The target is the bacterial flagellar motor switch protein FliG C-terminal domain-containing protein.

Target sequence: MFQQLPILDFDEIEHIDDRLVMDAIAKSNNINITLALIDASTAIKTKIFKNMPRSRASIIREEMINKLKTYTPRGGELAQRYILELINKRIIEDL

Starting minibinder sequence: MTTRERLEKIAKRLIKKGKKELEGYDEEEAKRFFKKGIKIADKLAGNEDHSEDSLLDILFDALKEVHKAEQ

Predicted starting complex, target first:
């Protein structure tokens, strides 16, 4: 089994093991996931949402709509970086 | 036609109606159609088929465009 190497970009999440995504999402709060997904590609949204309970995904989609008026790209980038750091922390722990 | 297929067709029709209202600069009516479409597509999200995620994203992107137009 190949060990996963740390990833540098949020877009790389599309291709990593679902287990790593699920771990990071379980450790993330809804506000951070909401902000991380507003500008994310469809592929990334799909990957993230399939790795959480359906009821949680529905709540986050509603929050994404609610946050559009106050959303800034900077806030989105910081939220994405946090999720990326959680994934990489787990990847390093698994080495 | 299955209930799932009927709901997908309704969501796609709501996207078309919302885009038409946006072309006519009725941003509030466009939002109403897109939000209704989201409610329908979200009911589909509980199935094993992930095709509705594409519909939800299309609808979300449409709302983002309405928000940009209001600014």
């Amino acid at each position: 089994m190949f060990q996963q190497l740390p990833i540098l970009d949020f877009d790389e999440i599309e291709h990593i093991d679902d287990r790593l995504v699920m771990d990071a999402i379980a450790k993330s709060n809804n506000i951070n996931i909401t902000l991380a997904l507003i500008d994310a590609s469809t592929a990334i949204k799909t990957k993230i949402f399939k790795n959480m309970p359906r009821s949680r995904a529905s709540i986050i989609r509603e929050e994404m709509i609610n946050k559009l008026k106050t959303y800034t790209p900077r806030g989105g980038e910081l939220a994405q970086r946090y999720i990326l750091e959680l994934i990489n922390k787990r990847i390093i722990e698994d080495l | 036609m299955t209930t799932r297929e009927r709901l997908e067709k309704i969501a796609k029709r709501l996207i078309k109606k919302g885009k038409k209202e946006l072309e006519g600069y009725d941003e509030e009516e466009a939002k109403r159609f897109f939000k209704k479409g989201i409610k329908i597509a979200d009911k589909l999200a509980g199935n094993e088929d992930h095709s509705e995620d594409s519909l939800l994203d299309i609808l979300f992107d449409a709302l983002k465009e309405v928000h940009k137009a209001e600014q």

All structures and binding effects described here are computed predictions, not experimental measurements.

## Round 1

When binder leucine 56 goes to phenylalanine and leucine 63 to tryptophan, predicted binding gets worse. Both swaps put larger, aromatic side chains on helix 3. Neither the starting design nor this variant has a reliable placement on the target, so contacts cannot explain the loss. The starting sequence remains the working design.

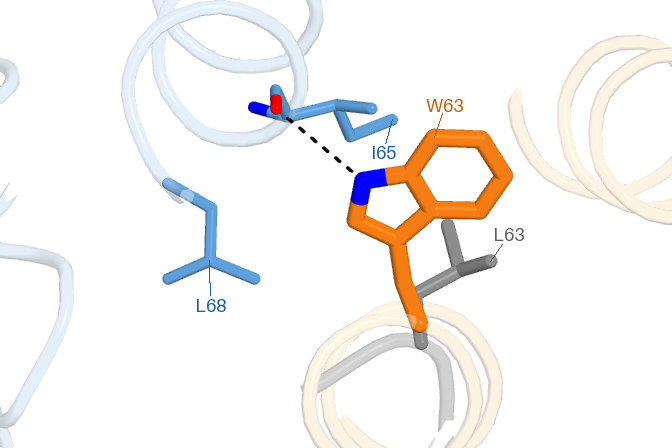
Binder leucine 63 to tryptophan is shown with target Ile65 and Leu68, with the old side chain in gray, the new one in orange and target residues in blue. The close-ups each come from a single predicted structure, whose polar contacts are dashed; the description keeps to bonds found in a majority of the models.

## Round 2

With aspartate 53 to glutamine and leucine 63 to lysine, the binder likely ranks below the working design. Helix 3 loses a negative charge and trades a hydrophobic side chain for a positive one. The binding arrangement stays uncertain, leaving the cause open, and neither swap is kept.

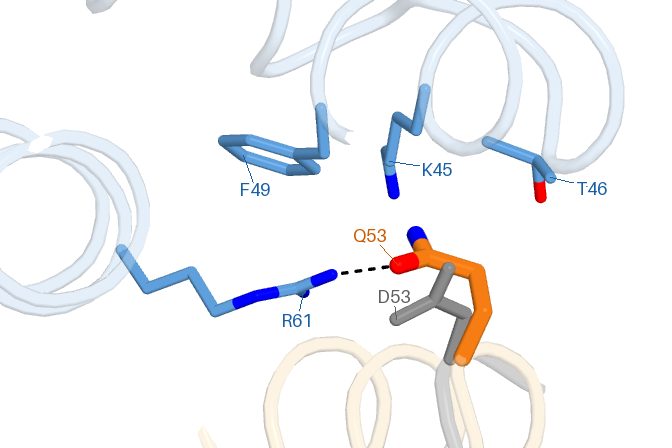
Binder aspartate 53 to glutamine is shown with target Lys45, Thr46, Phe49 and Arg61.

## Round 3

Changing binder isoleucine 38 to threonine and aspartate 57 to glutamine is predicted to be roughly affinity-neutral. In this variant, binder Thr38 on helix 2 makes no consistent target contact, while Gln57 on helix 3 hydrogen-bonds to target Arg61. An amide is a plausible partner for arginine, but the bond comes with no clear gain, and the working design is unchanged.

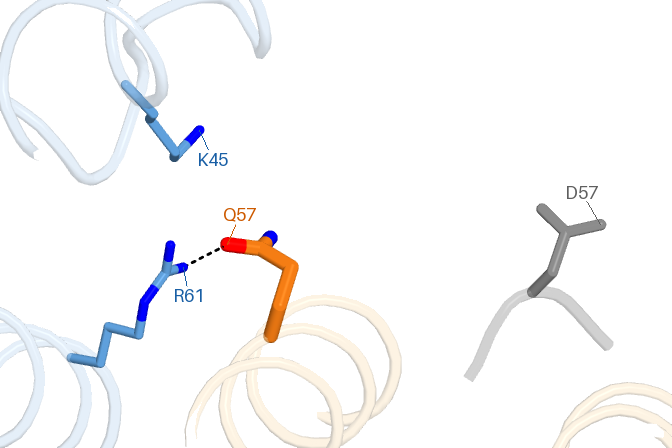
Binder aspartate 57 to glutamine is shown with target Lys45 and Arg61, with the old binder superimposed on the new pose.

## Round 4

When binder leucine 56 goes to methionine and phenylalanine 60 to leucine, predicted binding stays about where it was. Both helix 3 positions remain hydrophobic, one becoming more flexible and the other smaller. With no dependable pose before or after, the tie says little about what either position needs. The swaps are not retained.

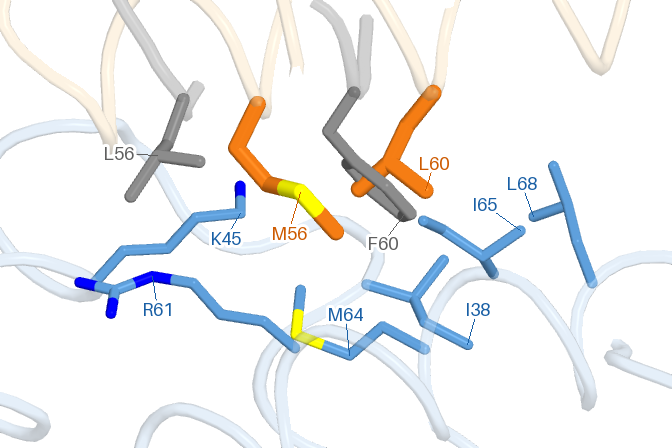
Binder phenylalanine 60 to leucine and leucine 56 to methionine are shown with target Ile38, Lys45, Arg61, Met64, Ile65 and Leu68.

## Round 5

With leucine 63 to isoleucine and lysine 64 to glutamate, the binder likely ranks alongside the working design. The first swap is conservative, whereas the second reverses a charge on helix 3. The binder's position on the target remains unresolved, and neither swap carries forward.

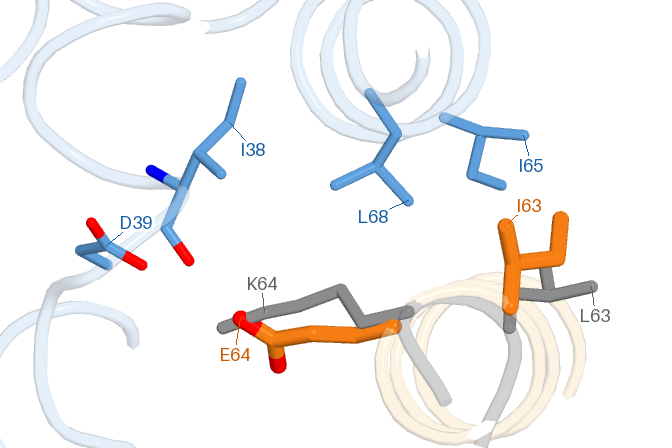
Binder lysine 64 to glutamate and leucine 63 to isoleucine are shown with target Ile38, Asp39, Ile65 and Leu68.

## Round 6

Changing binder aspartate 53 to asparagine and leucine 63 to asparagine is predicted to reduce affinity. As in round 2, helix 3 loses both an acid and a hydrophobic side chain. At least one of these may be useful, but no trustworthy contacts are available to distinguish them. Both swaps are discarded.

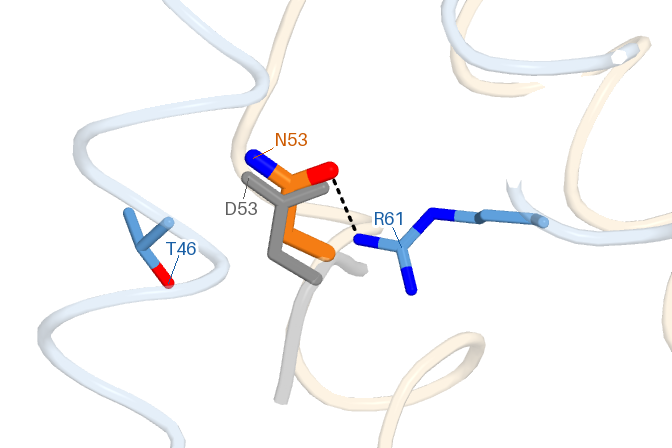
Binder aspartate 53 to asparagine is shown with target Thr46 and Arg61.

## Round 7

When binder leucine 56 goes to methionine and aspartate 61 to histidine, modelled binding weakens. Both sit on helix 3, and the pose is again uncertain. Binder Met56 also appears in the neutral round 4, which hints that losing the acid at position 61 is the costlier change, although neither is tested alone. The pair is dropped.

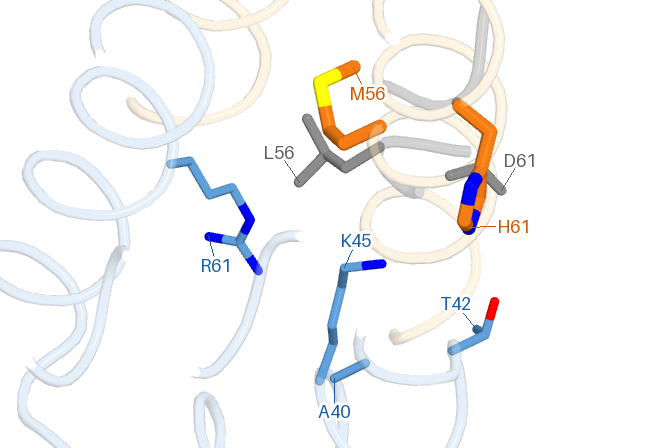
Binder leucine 56 to methionine and aspartate 61 to histidine are shown with target Ala40, Thr42, Lys45 and Arg61.

## Round 8

With aspartate 57 to leucine and leucine 63 to phenylalanine, the binder likely falls below the working design. The added hydrophobic surface on helix 3 does not produce a well-defined complex, so the decline cannot be traced to a contact. The starting sequence stays in place.

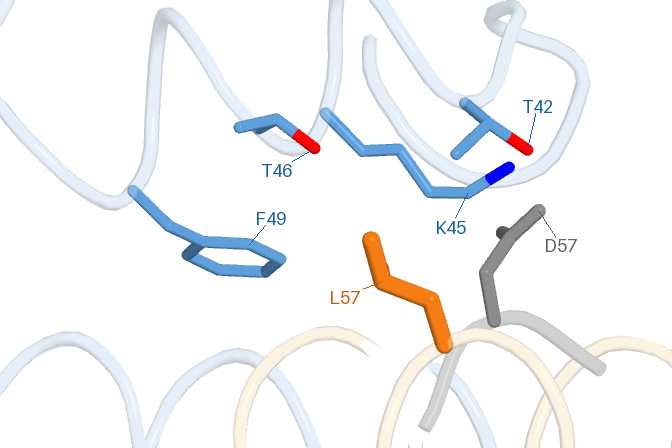
Binder aspartate 57 to leucine is shown with target Thr42, Lys45, Thr46 and Phe49.

## Round 9

Changing binder glutamate 48 to glycine and serine 51 to aspartate is computed to be about affinity-neutral. The swaps move a negative charge along the loop before helix 3 and probably add flexibility. No reliable binding arrangement emerges, and they are set aside.

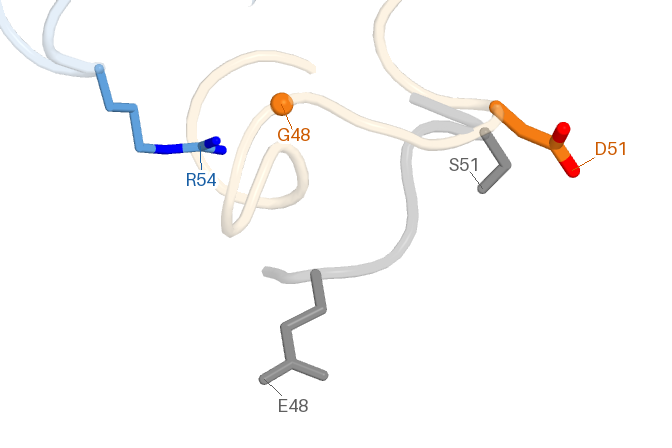
Binder glutamate 48 to glycine and serine 51 to aspartate are shown with target Arg54, with the old binder superimposed on the new pose.

## Round 10

When binder lysine 39 goes to alanine and leucine 59 to glutamine, predicted binding gets better. The binder can now be placed on the target, with Ala39 on helix 2 making no lasting contact and Gln59 on helix 3 just grazing target Ile65.

So little direct contact does not explain the gain. Alanine favors helices, and glutamine changes the polarity of the helix 3 surface, so the effect may come from how the binder folds or seats itself. Neither swap can be credited separately, and both enter the working design.

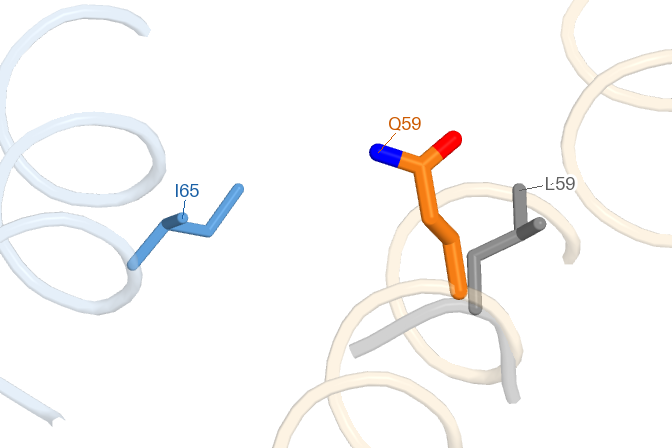
Binder leucine 59 to glutamine is shown with target Ile65.

## Round 11

With leucine 22 to glutamine and leucine 44 to arginine, the binder likely ranks far above the working design. Neither leucine engages the target consistently. Binder Gln22, in the loop after helix 1, now hydrogen-bonds to the backbone of target Asn66, which a leucine side chain cannot do. Binder Arg44 on helix 2 finds no regular partner on the target.

The pose also shifts. On helix 1, binder Arg13 gains a salt bridge with target Glu62, and binder Leu14 settles against target Glu62 and Ile65, while binder Leu63 loses its packing against that isoleucine. The large gain plausibly reflects this broader rearrangement, though the share of each swap is unknown. Both carry forward into the working design.

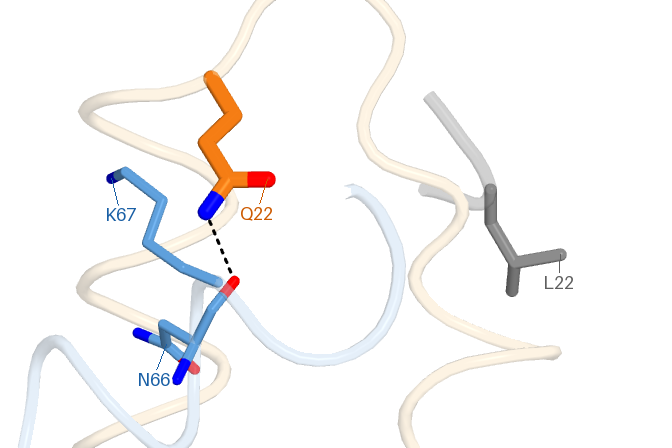
Binder leucine 22 to glutamine is shown with target Asn66 and Lys67, with the old binder superimposed on the new pose.

## Round 12

Changing binder phenylalanine 33 to leucine and aspartate 57 to asparagine is predicted to reduce affinity sharply. Binder Phe33 on helix 2 rests against target Lys69, a contact that the smaller leucine does not maintain. Binder Asp57 on helix 3 packs against target Arg61 and forms a salt bridge with it, whereas the uncharged asparagine only brushes it.

Either loss could account for the decline, and new packing between binder His67 and target Leu68 does not compensate. The swaps are rejected.

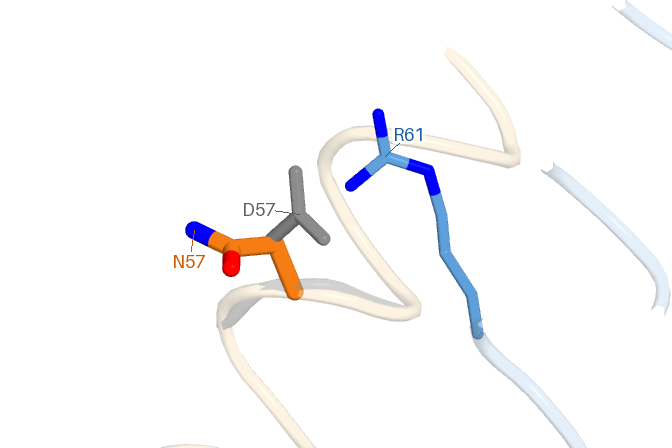
Binder aspartate 57 to asparagine is shown with target Arg61.

## Round 13

When binder phenylalanine 60 goes to tyrosine and leucine 63 to phenylalanine, predicted binding gets much worse. Binder Phe60 on helix 3 sits in a hydrophobic patch formed by target Ile38, Met64, Ile65 and Leu68. Tyrosine keeps most of this packing, but its contact with target Ile38 becomes a backbone hydrogen bond. Binder Phe63 presses against target Ile65, where leucine only skims Ile65 and Leu68.

Elsewhere, binder Lys17 and Asp61 lose their salt bridges to target Glu62 and Lys45, respectively, and binder Gln59 no longer packs against target Ile65. The extra bulk, or a hydroxyl in a nonpolar patch, may disturb the wider fit despite the new local contacts. Neither swap is kept.

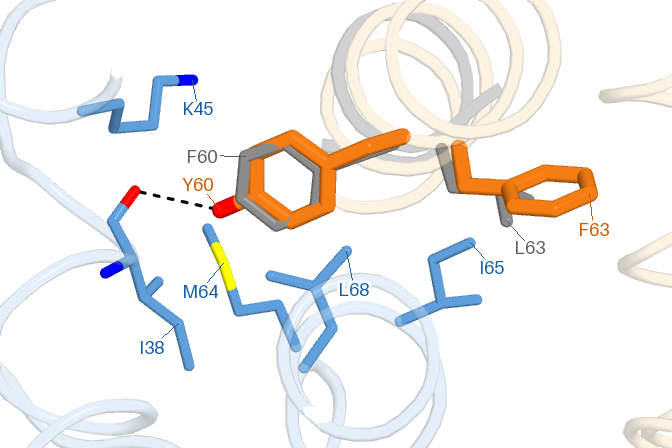
Binder phenylalanine 60 to tyrosine and leucine 63 to phenylalanine are shown with target Ile38, Lys45, Met64, Ile65 and Leu68.

## Round 14

With serine 51 to glutamate and aspartate 57 to tyrosine, the binder likely ranks far below the working design. In the working design, loop residue Ser51 makes only marginal contact with target Arg54, while binder Asp57 pairs with target Arg61. The variant can no longer be placed reliably. Replacing that acid with a bulky neutral ring is a plausible cause, though the loop swap may contribute. The working design stands.

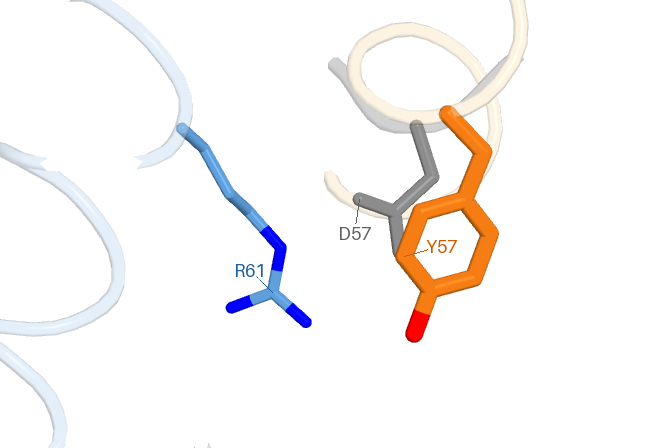
Binder aspartate 57 to tyrosine is shown with target Arg61, with the variant superimposed on the earlier design's pose.

## Round 15

Changing binder aspartate 57 to serine and aspartate 61 to phenylalanine is predicted to be strongly affinity-reducing. The swaps remove the helix 3 acids that form salt bridges with target Arg61 and Lys45, respectively, and the pose becomes uncertain. Rounds 12, 14 and 15 all lose binder Asp57 and all fare much worse, suggesting that its charge matters in this pose, although a second swap accompanies it each time. The variant is discarded.

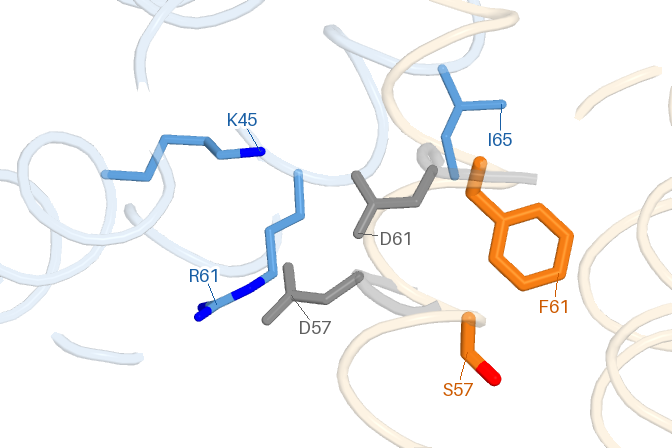
Binder aspartate 57 to serine and aspartate 61 to phenylalanine are shown with target Lys45, Arg61 and Ile65, with the variant superimposed on the earlier design's pose.

## Round 16

When binder leucine 14 goes to serine and lysine 17 to valine, predicted binding is about unchanged. On helix 1, Leu14 packs against target Glu62 and Ile65 and hydrogen-bonds through its backbone to target Asn66; serine offers only a hydrogen bond to Asn66. The salt bridges from binder Lys17 to target Glu62 and Glu63 give way to a glancing valine contact with target Asn66.

Binder Gln22 also loses its hydrogen bond, and binder Leu56 its packing against target Glu62. In return, binder Leu63 packs against target Ile65, and binder Glu21 no longer lies close to the like-charged target Glu63. This packing and relief of repulsion may offset the losses. The swaps are not adopted.

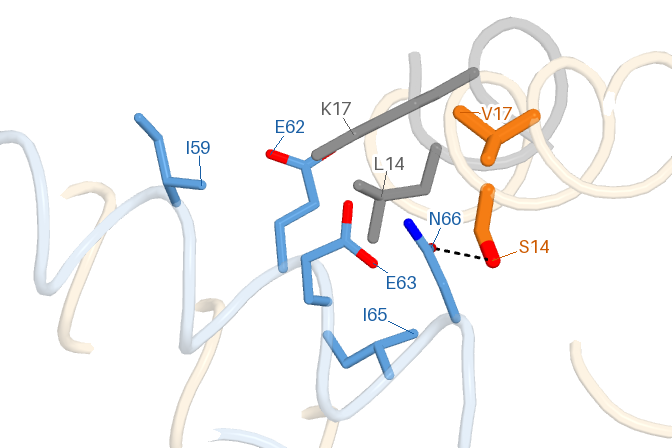
Binder leucine 14 to serine and lysine 17 to valine are shown with target Ile59, Glu62, Glu63, Ile65 and Asn66.

## Round 17

With glutamate 29 to aspartate and leucine 63 to alanine, the binder likely ranks level with the working design. The shorter acid on helix 2 preserves the salt bridge to target Lys69, and binder Ala63, like leucine, only lightly touches target Ile65 and Leu68. Binder Leu14 and His67 gain packing against target Asn66 and Leu68, respectively, without evident benefit. The tie probably reflects the retained charge and the peripheral role of binder position 63. Neither swap carries forward.

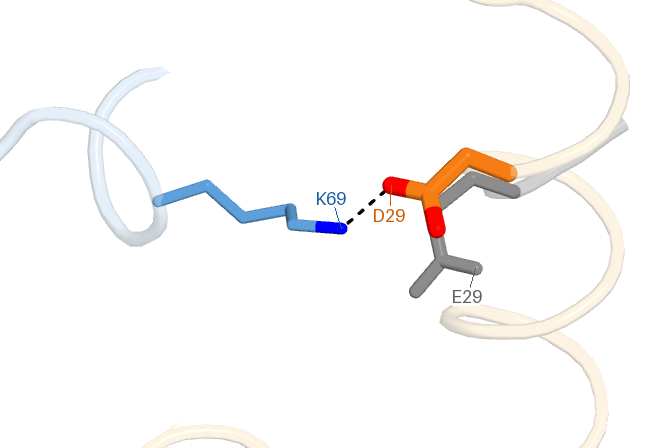
Binder glutamate 29 to aspartate is shown with target Lys69.

## Final design and target preferences

The best design overall comes from round 11 and combines leucine 22 to glutamine, lysine 39 to alanine, leucine 44 to arginine and leucine 59 to glutamine. It is predicted to bind far better than the start, with a confidently modelled interface.

Final sequence: MTTRERLEKIAKRLIKKGKKEQEGYDEEEAKRFFKKGIAIADKRAGNEDHSEDSLLDIQFDALKEVHKAEQ

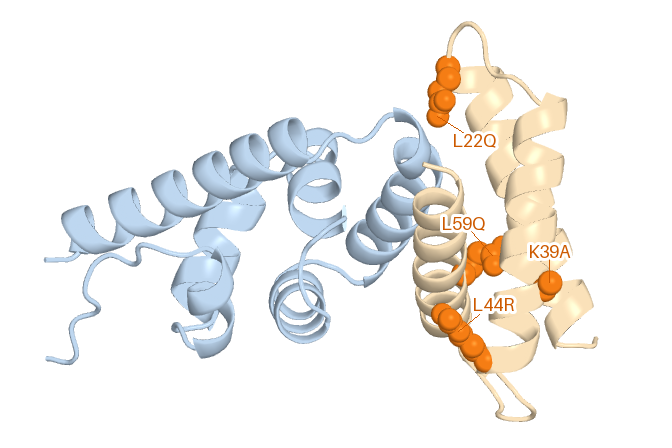
The final complex is shown with the target in pale blue, the binder in pale orange and side chains that differ from the start as orange spheres.

The predictions favor a binder whose helix 3 presents a hydrophobic center flanked by complementary charges. Binder Phe60 covers target Ile38, Met64, Ile65 and Leu68, supported by binder Phe34 and Gln59 against target Ile65 and binder Leu56 against target Arg61 and Glu62. Acids suit binder positions 53, 57 and 61, which face the basic target residues Arg54, Arg61 and Lys45, with the strongest evidence at position 57. Binder Lys64 complements target Asp39.

Around this center, the modelled interface uses a hydrogen-bonding side chain at binder position 22 for the target Asn66 backbone, and an acid at 29 and an aromatic ring at 33 for target Lys69. Binder Arg13 and Lys17 meet the acidic patch at target Glu62 and Glu63, although binder Leu14 and Lys17 can be replaced together at little predicted cost, and position 63 can be small.

Because every swap is tested in a pair, these individual preferences remain inferences. The predictions argue against neutralizing the helix 3 acids, particularly binder Asp57, and against enlarging binder positions 60 and 63 together over the target's hydrophobic patch.